Engineer: The target is an SLH domain-containing protein from Paenibacillus: MNDPITREQLVVMLMRAADIPAGGETITFTDQGNISSWAREAVDALSGQGIILGDPDGSFQPQKAATRAEAAVTFVRTLEKVKLVQSDM

The starting antibody Fv, numbered sequentially along each chain, is: VH: QVQLVQSGAEVKKPGASVKVSCKASGYTFTSYSISWVRQAPGQGLEWMGWIIPKYGLTSYNQKLQGRVTMTTDTSTSTAYMELRSLRSDDTAVYYCARENRTGSFNFDYWGQGTLVTVSS VL: DIVMTQSPDSLAVSLGERATINCKSSQSLSFWLSPGNPLTWYQQKPGQPPKLLIYWASTRASGVPDRFSGSGSGTDFTLTISSLQAEDVAVYYCQSEYNFIPTFGQGTKLEIK

Modelled complex:
């Protein structure tokens, strides 16, 4: 059985892979309290870098799930975009 | 010079399959994604899918209902698109296109196109 | 699902005059994971593949003449040809990207009046 991967899990994976520093102006999402304590640093780091924008209603939806295949595509595509931005700095 | 050279035109019957090749030159093949885009006669552009050669990852247009497979052979710098269970409305020019590395999802180089005709 | 709608479907403009082509997305192109305004314009002449003109809504690709410009943000985007030349007769397509899936507009045919 393949367990789905949540948005907050994916964000932790992205922070680790891209070695993103803390800092920048973070977003406080409408569902901020639903973000697991172990994911908050990663969510803040990626929102501070402008990588996470959230949904149009201002929510993050930390438990929203994707299949492992969908998550792999999102991870690879996002990581490559982030690394292009970092290399241009 | 970046070039994408596609295989020649094909005539097929309904129910058959077609596999179009796209040989890349003038750049590091594994550093760029390839998309396939088709255009029926007198119609607009329809994206079919992309492949990331470095990881072997693909994403396909769901409208194609699982009839498409994209692969690469990195040793020959060649991308392939196979469309199965052909129907008459699959008649189109099929393009391969290289994804630009600008962070915006756009295609900077295109193959010359391959006409696939599906007729009963 | 994103729908890209171009207007007009066809356009006739006199040589040397300004041509304006609009492109509208059915929703914001903001994905919960950035990027910003990933809008692209292509030119396609008969019997040829599309040619990249503009990306990131307003950045001209290498070798594209200065008379081509792009503008817009959010859901509304514009391609402008400031002084139409005979070689600009073509079909023009906009293309968005959302959740790593590109979507083309239906095209706008540009002709000499």

Analyst: All structures and binding effects here are computed predictions, not experimental measurements.

Engineer: Does heavy-chain Ser33Glu strengthen or weaken the complex?

Analyst: It is predicted to weaken it. This CDR-H1 serine grazes target Arg77, and the variant has no reliable pose. Glutamate might seem a natural partner, but heavy-chain Glu99 already pairs with that arginine, so a longer, charged neighbor may crowd the site.

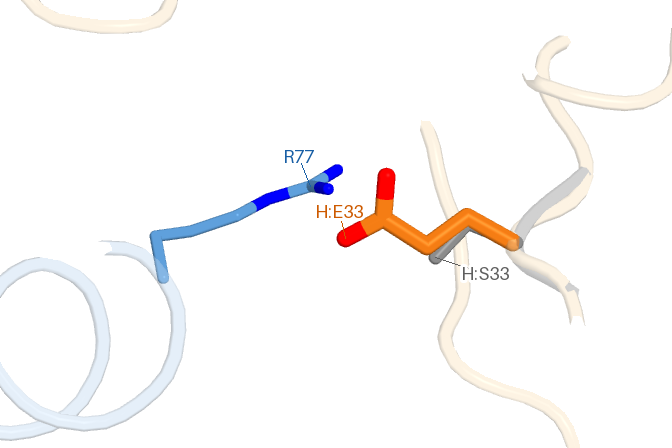
Heavy-chain Ser33Glu near target Arg77, overlaid on the parent pose, with the old side chain gray, the new one orange and target residues blue. In every panel, a dashed line is a polar contact in that particular model; the text goes by what most predictions agree on, which may be fewer bonds.

Engineer: Is light-chain Trp32Phe with Ser34Ile an upgrade or a downgrade?

Analyst: A predicted downgrade. In CDR-L1, Trp32 nestles against target Arg7, Leu10, Val11, Gly54 and Phe60 and makes a backbone hydrogen bond to Leu53, while Ser34 makes one to target Ile51. The variant cannot be placed confidently. A smaller ring may underfill that broad site, though either swap could be responsible.

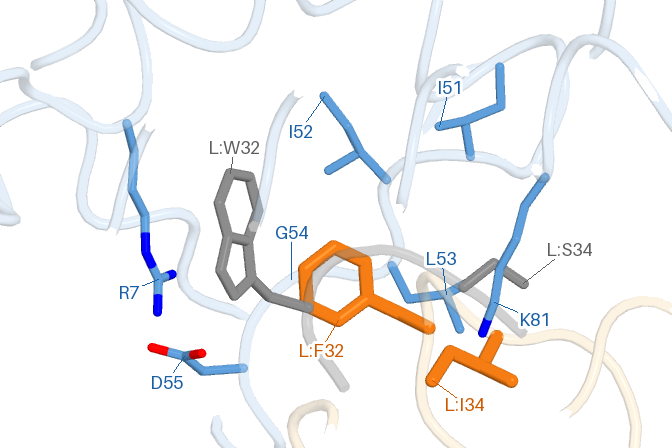
Light-chain Trp32Phe and Ser34Ile overlaid on the parent pose, near target Arg7, Ile51, Leu53 and Lys81.

Engineer: Does light-chain Ser30Tyr do anything to binding at all?

Analyst: Not really, it's predicted to be neutral. This CDR-L1 serine has no consistent contact. Tyrosine reaches target Leu53, and light-chain Trp32 and Leu33 pick up target Ile52, yet the extra packing brings no clear benefit. The parent sequence stays.

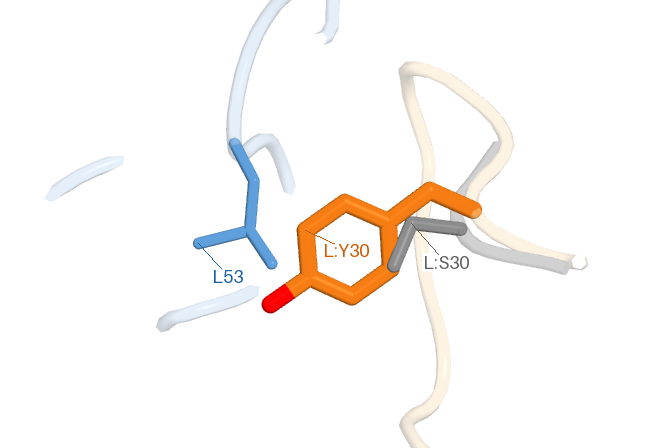
Light-chain Ser30Tyr beside target Leu53.

Engineer: Do heavy-chain Tyr55Arg and Gly103Phe make the complex stronger or weaker?

Analyst: Weaker, by prediction. Tyr55 in CDR-H2 rests on target Val76, and Gly103 in CDR-H3 skims target Lys81 and Leu84. No dependable pose emerges. Arginine may suit the hydrophobic valine poorly, or phenylalanine may not fit where there was no side chain.

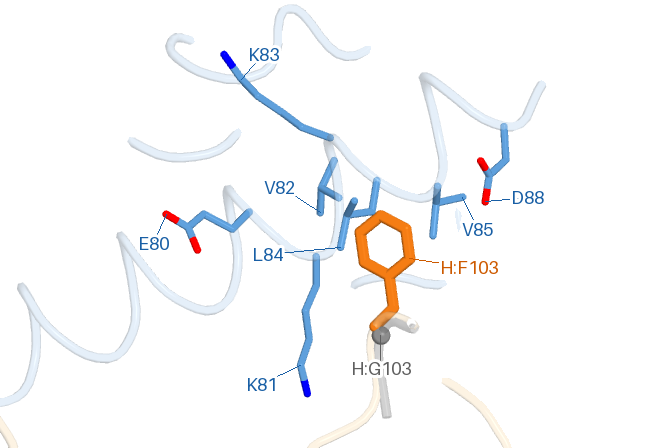
Heavy-chain Gly103Phe overlaid on the parent pose, near target Glu80, Lys81 and Leu84.

Engineer: Is light-chain Leu33Lys plus Phe100Asn a step up or down?

Analyst: A step down in predicted binding. Leu33 lies against target Leu14 and Thr78, while Phe100 in CDR-L3 covers target Thr74, Arg77 and Lys81. The new pose is uncertain. Both swaps put polar groups in place of hydrophobic packing, a plausible cost, though their shares cannot be separated.

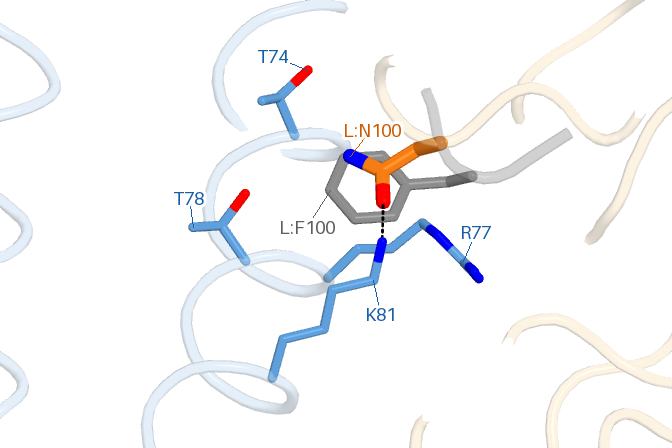
Light-chain Phe100Asn with target Thr74, Arg77, Thr78 and Lys81.

Engineer: Do heavy-chain Ser31Asn and Phe105Met affect binding at all?

Analyst: Yes, they are expected to strengthen it. In CDR-H1, Ser31 has no stable contact, whereas asparagine brushes target Glu80. In CDR-H3, Phe105 grazes target Arg77, and methionine also reaches Lys81. Heavy-chain Gly103 gains a hydrogen bond from its backbone to that lysine. Flexible methionine may let the loop settle, but neither swap earns individual credit. Both enter the parent sequence.

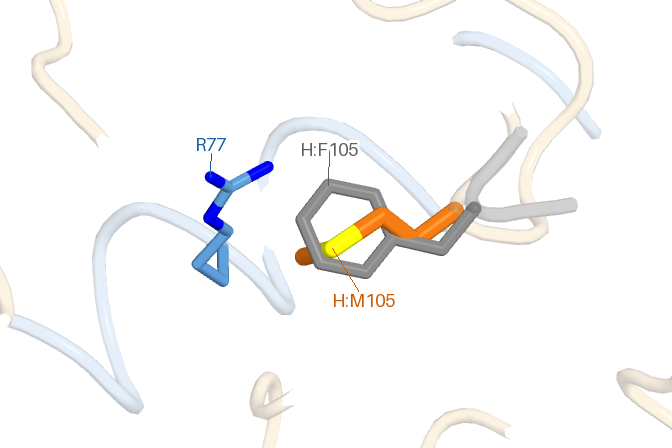
Heavy-chain Phe105Met beside target Arg77.

Engineer: Does heavy-chain Ser33Trp tighten or loosen the complex?

Analyst: It loosens it greatly in the prediction. The serine's light touch on target Arg77 gives way to no trustworthy pose. Since glutamate also fares poorly here, the position probably has room only for something small.

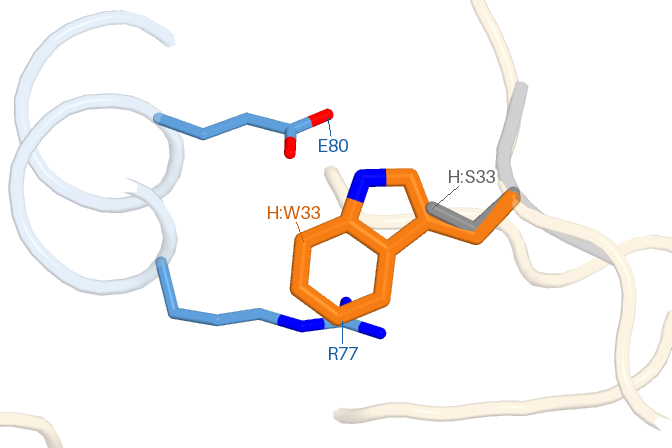
Heavy-chain Ser33Trp overlaid on the parent pose, near target Arg77 and Glu80.

Engineer: Is light-chain Phe31Pro with Gly36Leu an upgrade or a downgrade?

Analyst: A large predicted downgrade. Both original CDR-L1 residues only skim target Leu53, so lost contacts hardly explain it, and the variant's placement is unresolved. Proline restricts the backbone and replacing glycine removes flexibility, so either might distort the loop carrying Trp32.

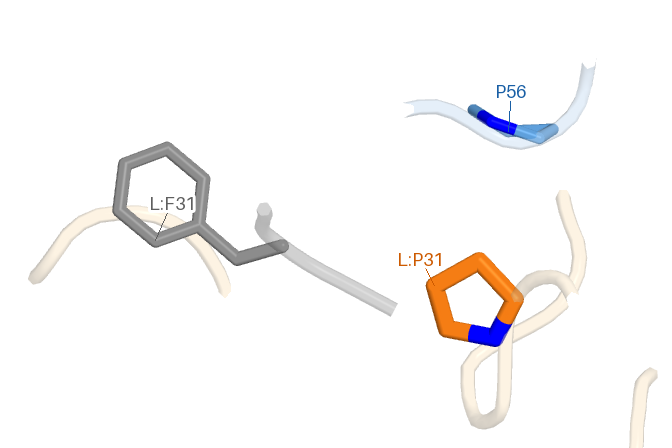
Light-chain Phe31Pro overlaid on the parent pose, near target Pro56.

Engineer: Does heavy-chain Ser104Leu with light-chain Trp32Phe change binding at all?

Analyst: Yes, predicted binding weakens sharply. Ser104 in CDR-H3 just reaches target Lys81, while Trp32 fills its broad site, now with backbone bonds to both target Leu53 and Gly54. The variant finds no convincing pose. The smaller ring is again a suspect, but leucine may contribute.

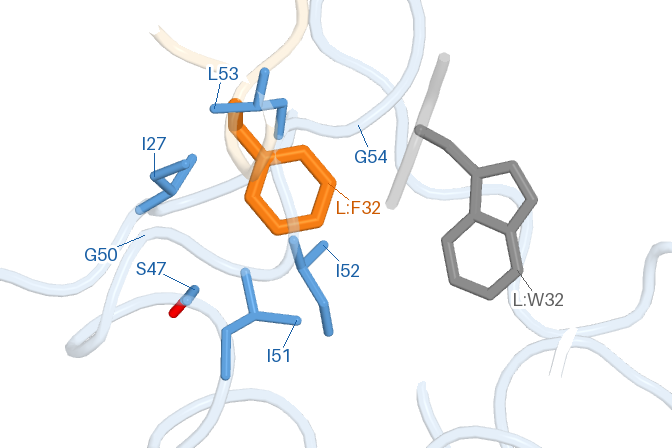
Light-chain Trp32Phe overlaid on the parent pose, near target Ile51, Ile52, Leu53 and Gly54.

Engineer: Does light-chain Ser34Thr strengthen or weaken the complex?

Analyst: It strengthens the modelled complex. In the current parent sequence, serine only brushes target Ile51, Leu53 and Lys81. Threonine restores the backbone hydrogen bond to Ile51 and packs against Lys81, while light-chain Trp32 and Leu33 gain target Ile52. Its added methyl may steady the loop while keeping the hydroxyl, which the earlier isoleucine lacks. This swap is kept.

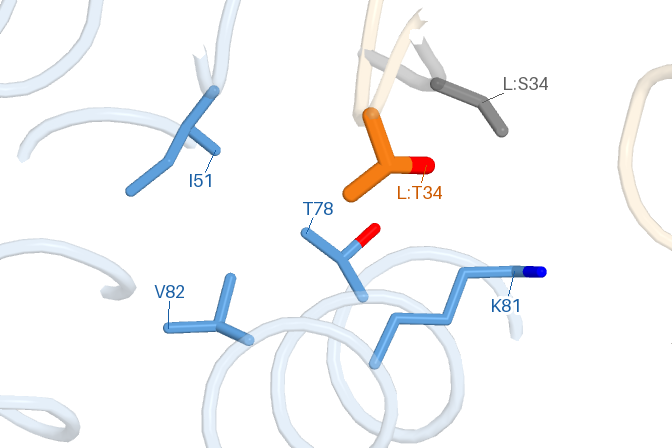
Light-chain Ser34Thr with target Ile51, Thr78, Lys81 and Val82.

Engineer: Is light-chain Leu33Ile a gain or a loss?

Analyst: A large predicted gain. Leucine contacts target Leu14, Ile52 and Thr78, and isoleucine trades Leu14 for Ile51. Light-chain Thr34 also gains target Thr78, and light-chain Phe100 gains target Val73. The size is unchanged, so branching nearer the backbone probably fits better between the target's loop and helix. It joins the parent sequence.

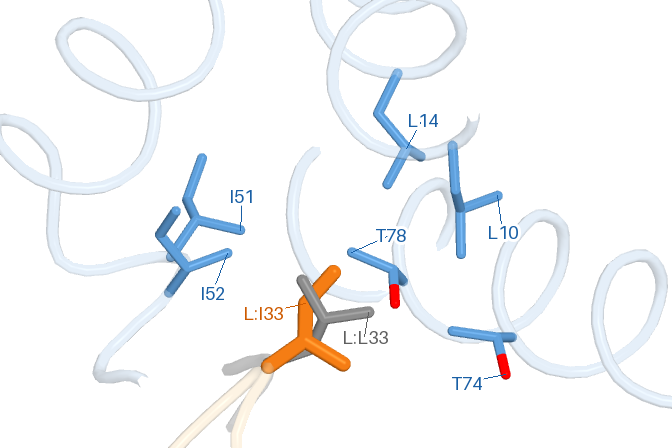
Light-chain Leu33Ile among target Leu14, Ile51, Ile52 and Thr78.

Engineer: Do heavy-chain Arg101Lys and light-chain Pro35Leu do anything to binding?

Analyst: Yes, they are predicted to weaken it substantially. Arg101 in CDR-H3 lies against target Leu84, which lysine scarcely reaches. Pro35 in CDR-L1 rests on target Leu53, whereas leucine meets Lys81 instead. Light-chain Thr34 loses its packing on target Thr78 and Lys81, and light-chain Phe100 loses target Val73. Proline may brace the loop, although the lysine could share the blame.

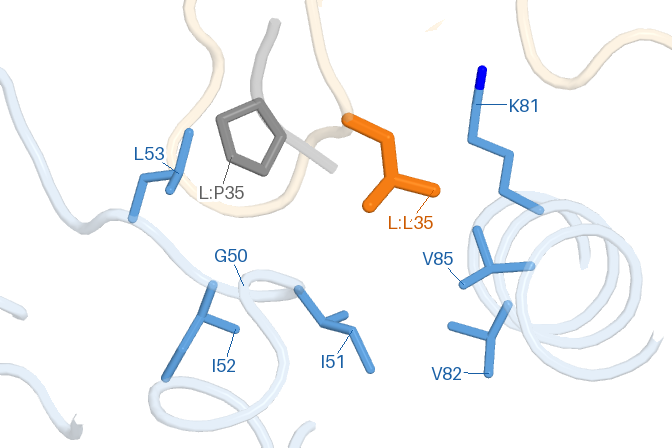
Light-chain Pro35Leu with target Leu53, Lys81 and Val85.

Engineer: Does light-chain Trp32Met make the complex stronger or weaker?

Analyst: Much weaker, as computed. Methionine gives up the tryptophan's contacts and packs against target Gly48 as the pose shifts. Light-chain Ile33 loses target Ile52 and Thr78, and light-chain Thr34 loses its bond to target Ile51. New contacts, including a salt bridge from heavy-chain Arg101 to target Glu80, do not compensate. This lone swap suggests that the broad indole ring anchors the loop.

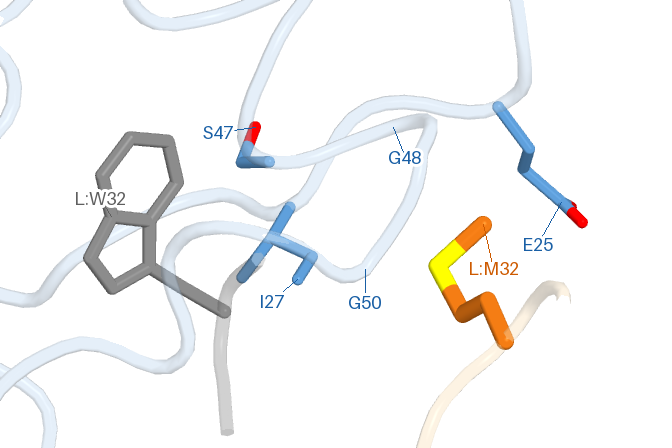
Light-chain Trp32Met near target Ser47, Gly48 and Gly50, with the old binder overlaid on the new pose.

Engineer: Is heavy-chain Glu99Trp with light-chain Pro35Tyr an upgrade or a downgrade?

Analyst: A steep predicted downgrade, with no credible pose. Glu99 in CDR-H3 forms a salt bridge with target Arg77, which tryptophan cannot make, and Pro35 sits against target Leu53. Losing the charge pair or the proline's rigidity could account for it.

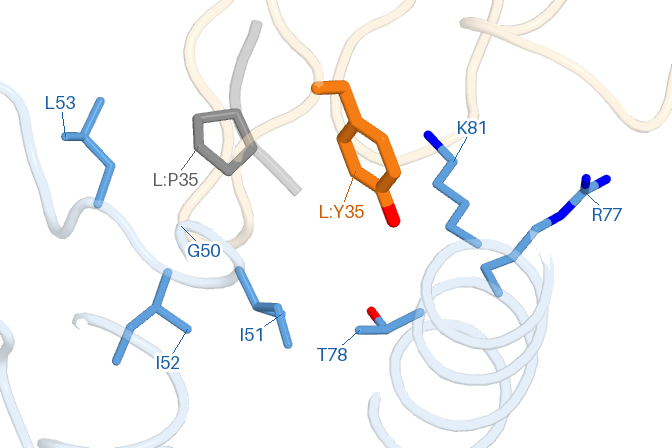
Light-chain Pro35Tyr overlaid on the parent pose, near target Ile51, Leu53 and Lys81.

Engineer: Does heavy-chain Leu57Gln with light-chain Trp32Phe alter binding at all?

Analyst: Yes, expected binding falls a long way, and the pose is undetermined. Leu57 in CDR-H2 covers target Val73 and Val76, a greasy patch that probably suits glutamine less well, and Trp32 again loses its larger ring. Every variant with Trp32Phe fares worse, though each carries a second swap.

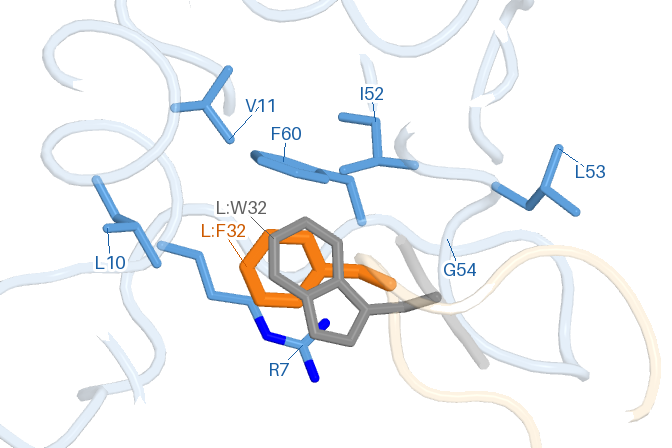
Light-chain Trp32Phe with target Arg7, Leu10, Val11, Ile52 and Phe60.

Engineer: Which design comes out best overall?

Analyst: The one combining heavy-chain Ser31Asn and Phe105Met with light-chain Leu33Ile and Ser34Thr. It has a confidently modelled interface and is predicted to bind far better than the start. Its sequence is: VH: QVQLVQSGAEVKKPGASVKVSCKASGYTFTNYSISWVRQAPGQGLEWMGWIIPKYGLTSYNQKLQGRVTMTTDTSTSTAYMELRSLRSDDTAVYYCARENRTGSMNFDYWGQGTLVTVSS VL: DIVMTQSPDSLAVSLGERATINCKSSQSLSFWITPGNPLTWYQQKPGQPPKLLIYWASTRASGVPDRFSGSGSGTDFTLTISSLQAEDVAVYYCQSEYNFIPTFGQGTKLEIK

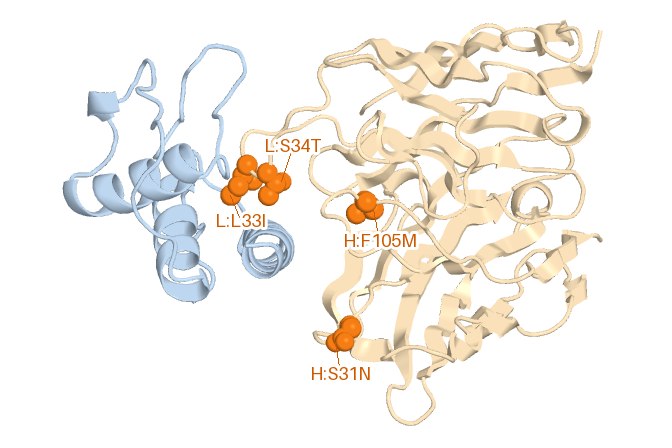
The final complex, with the target pale blue, the binder pale orange and side chains that differ from the start as orange spheres.

Engineer: What does this target want from a binder?

Analyst: The predictions favor a light-chain CDR-L1 fitted closely to the target's Ile51 to Gly54 loop through packing and backbone hydrogen bonds. That means a broad tryptophan at 32, a branched hydrophobic isoleucine at 33, a small threonine at 34 and probably proline at 35.

Along the target helix, they favor acidic partners, heavy-chain Glu99 for target Arg77 and light-chain Glu97 for target Lys81. Around these, heavy-chain Trp50, Tyr55 and Leu57 and light-chain Phe100 cover target Val73, Thr74, Val76 and Arg77. Heavy-chain Gly103 bonds to target Lys81, and heavy-chain Arg101 rests on target Leu84. Support for these positions comes from modelled contacts and paired swaps, so it is less direct.

The predictions argue against shrinking light-chain Trp32 or enlarging heavy-chain Ser33 and, more tentatively, against making the hydrophobic contacts polar or replacing loop glycines and proline. They reward small refinements of fit, while added contact alone is not enough.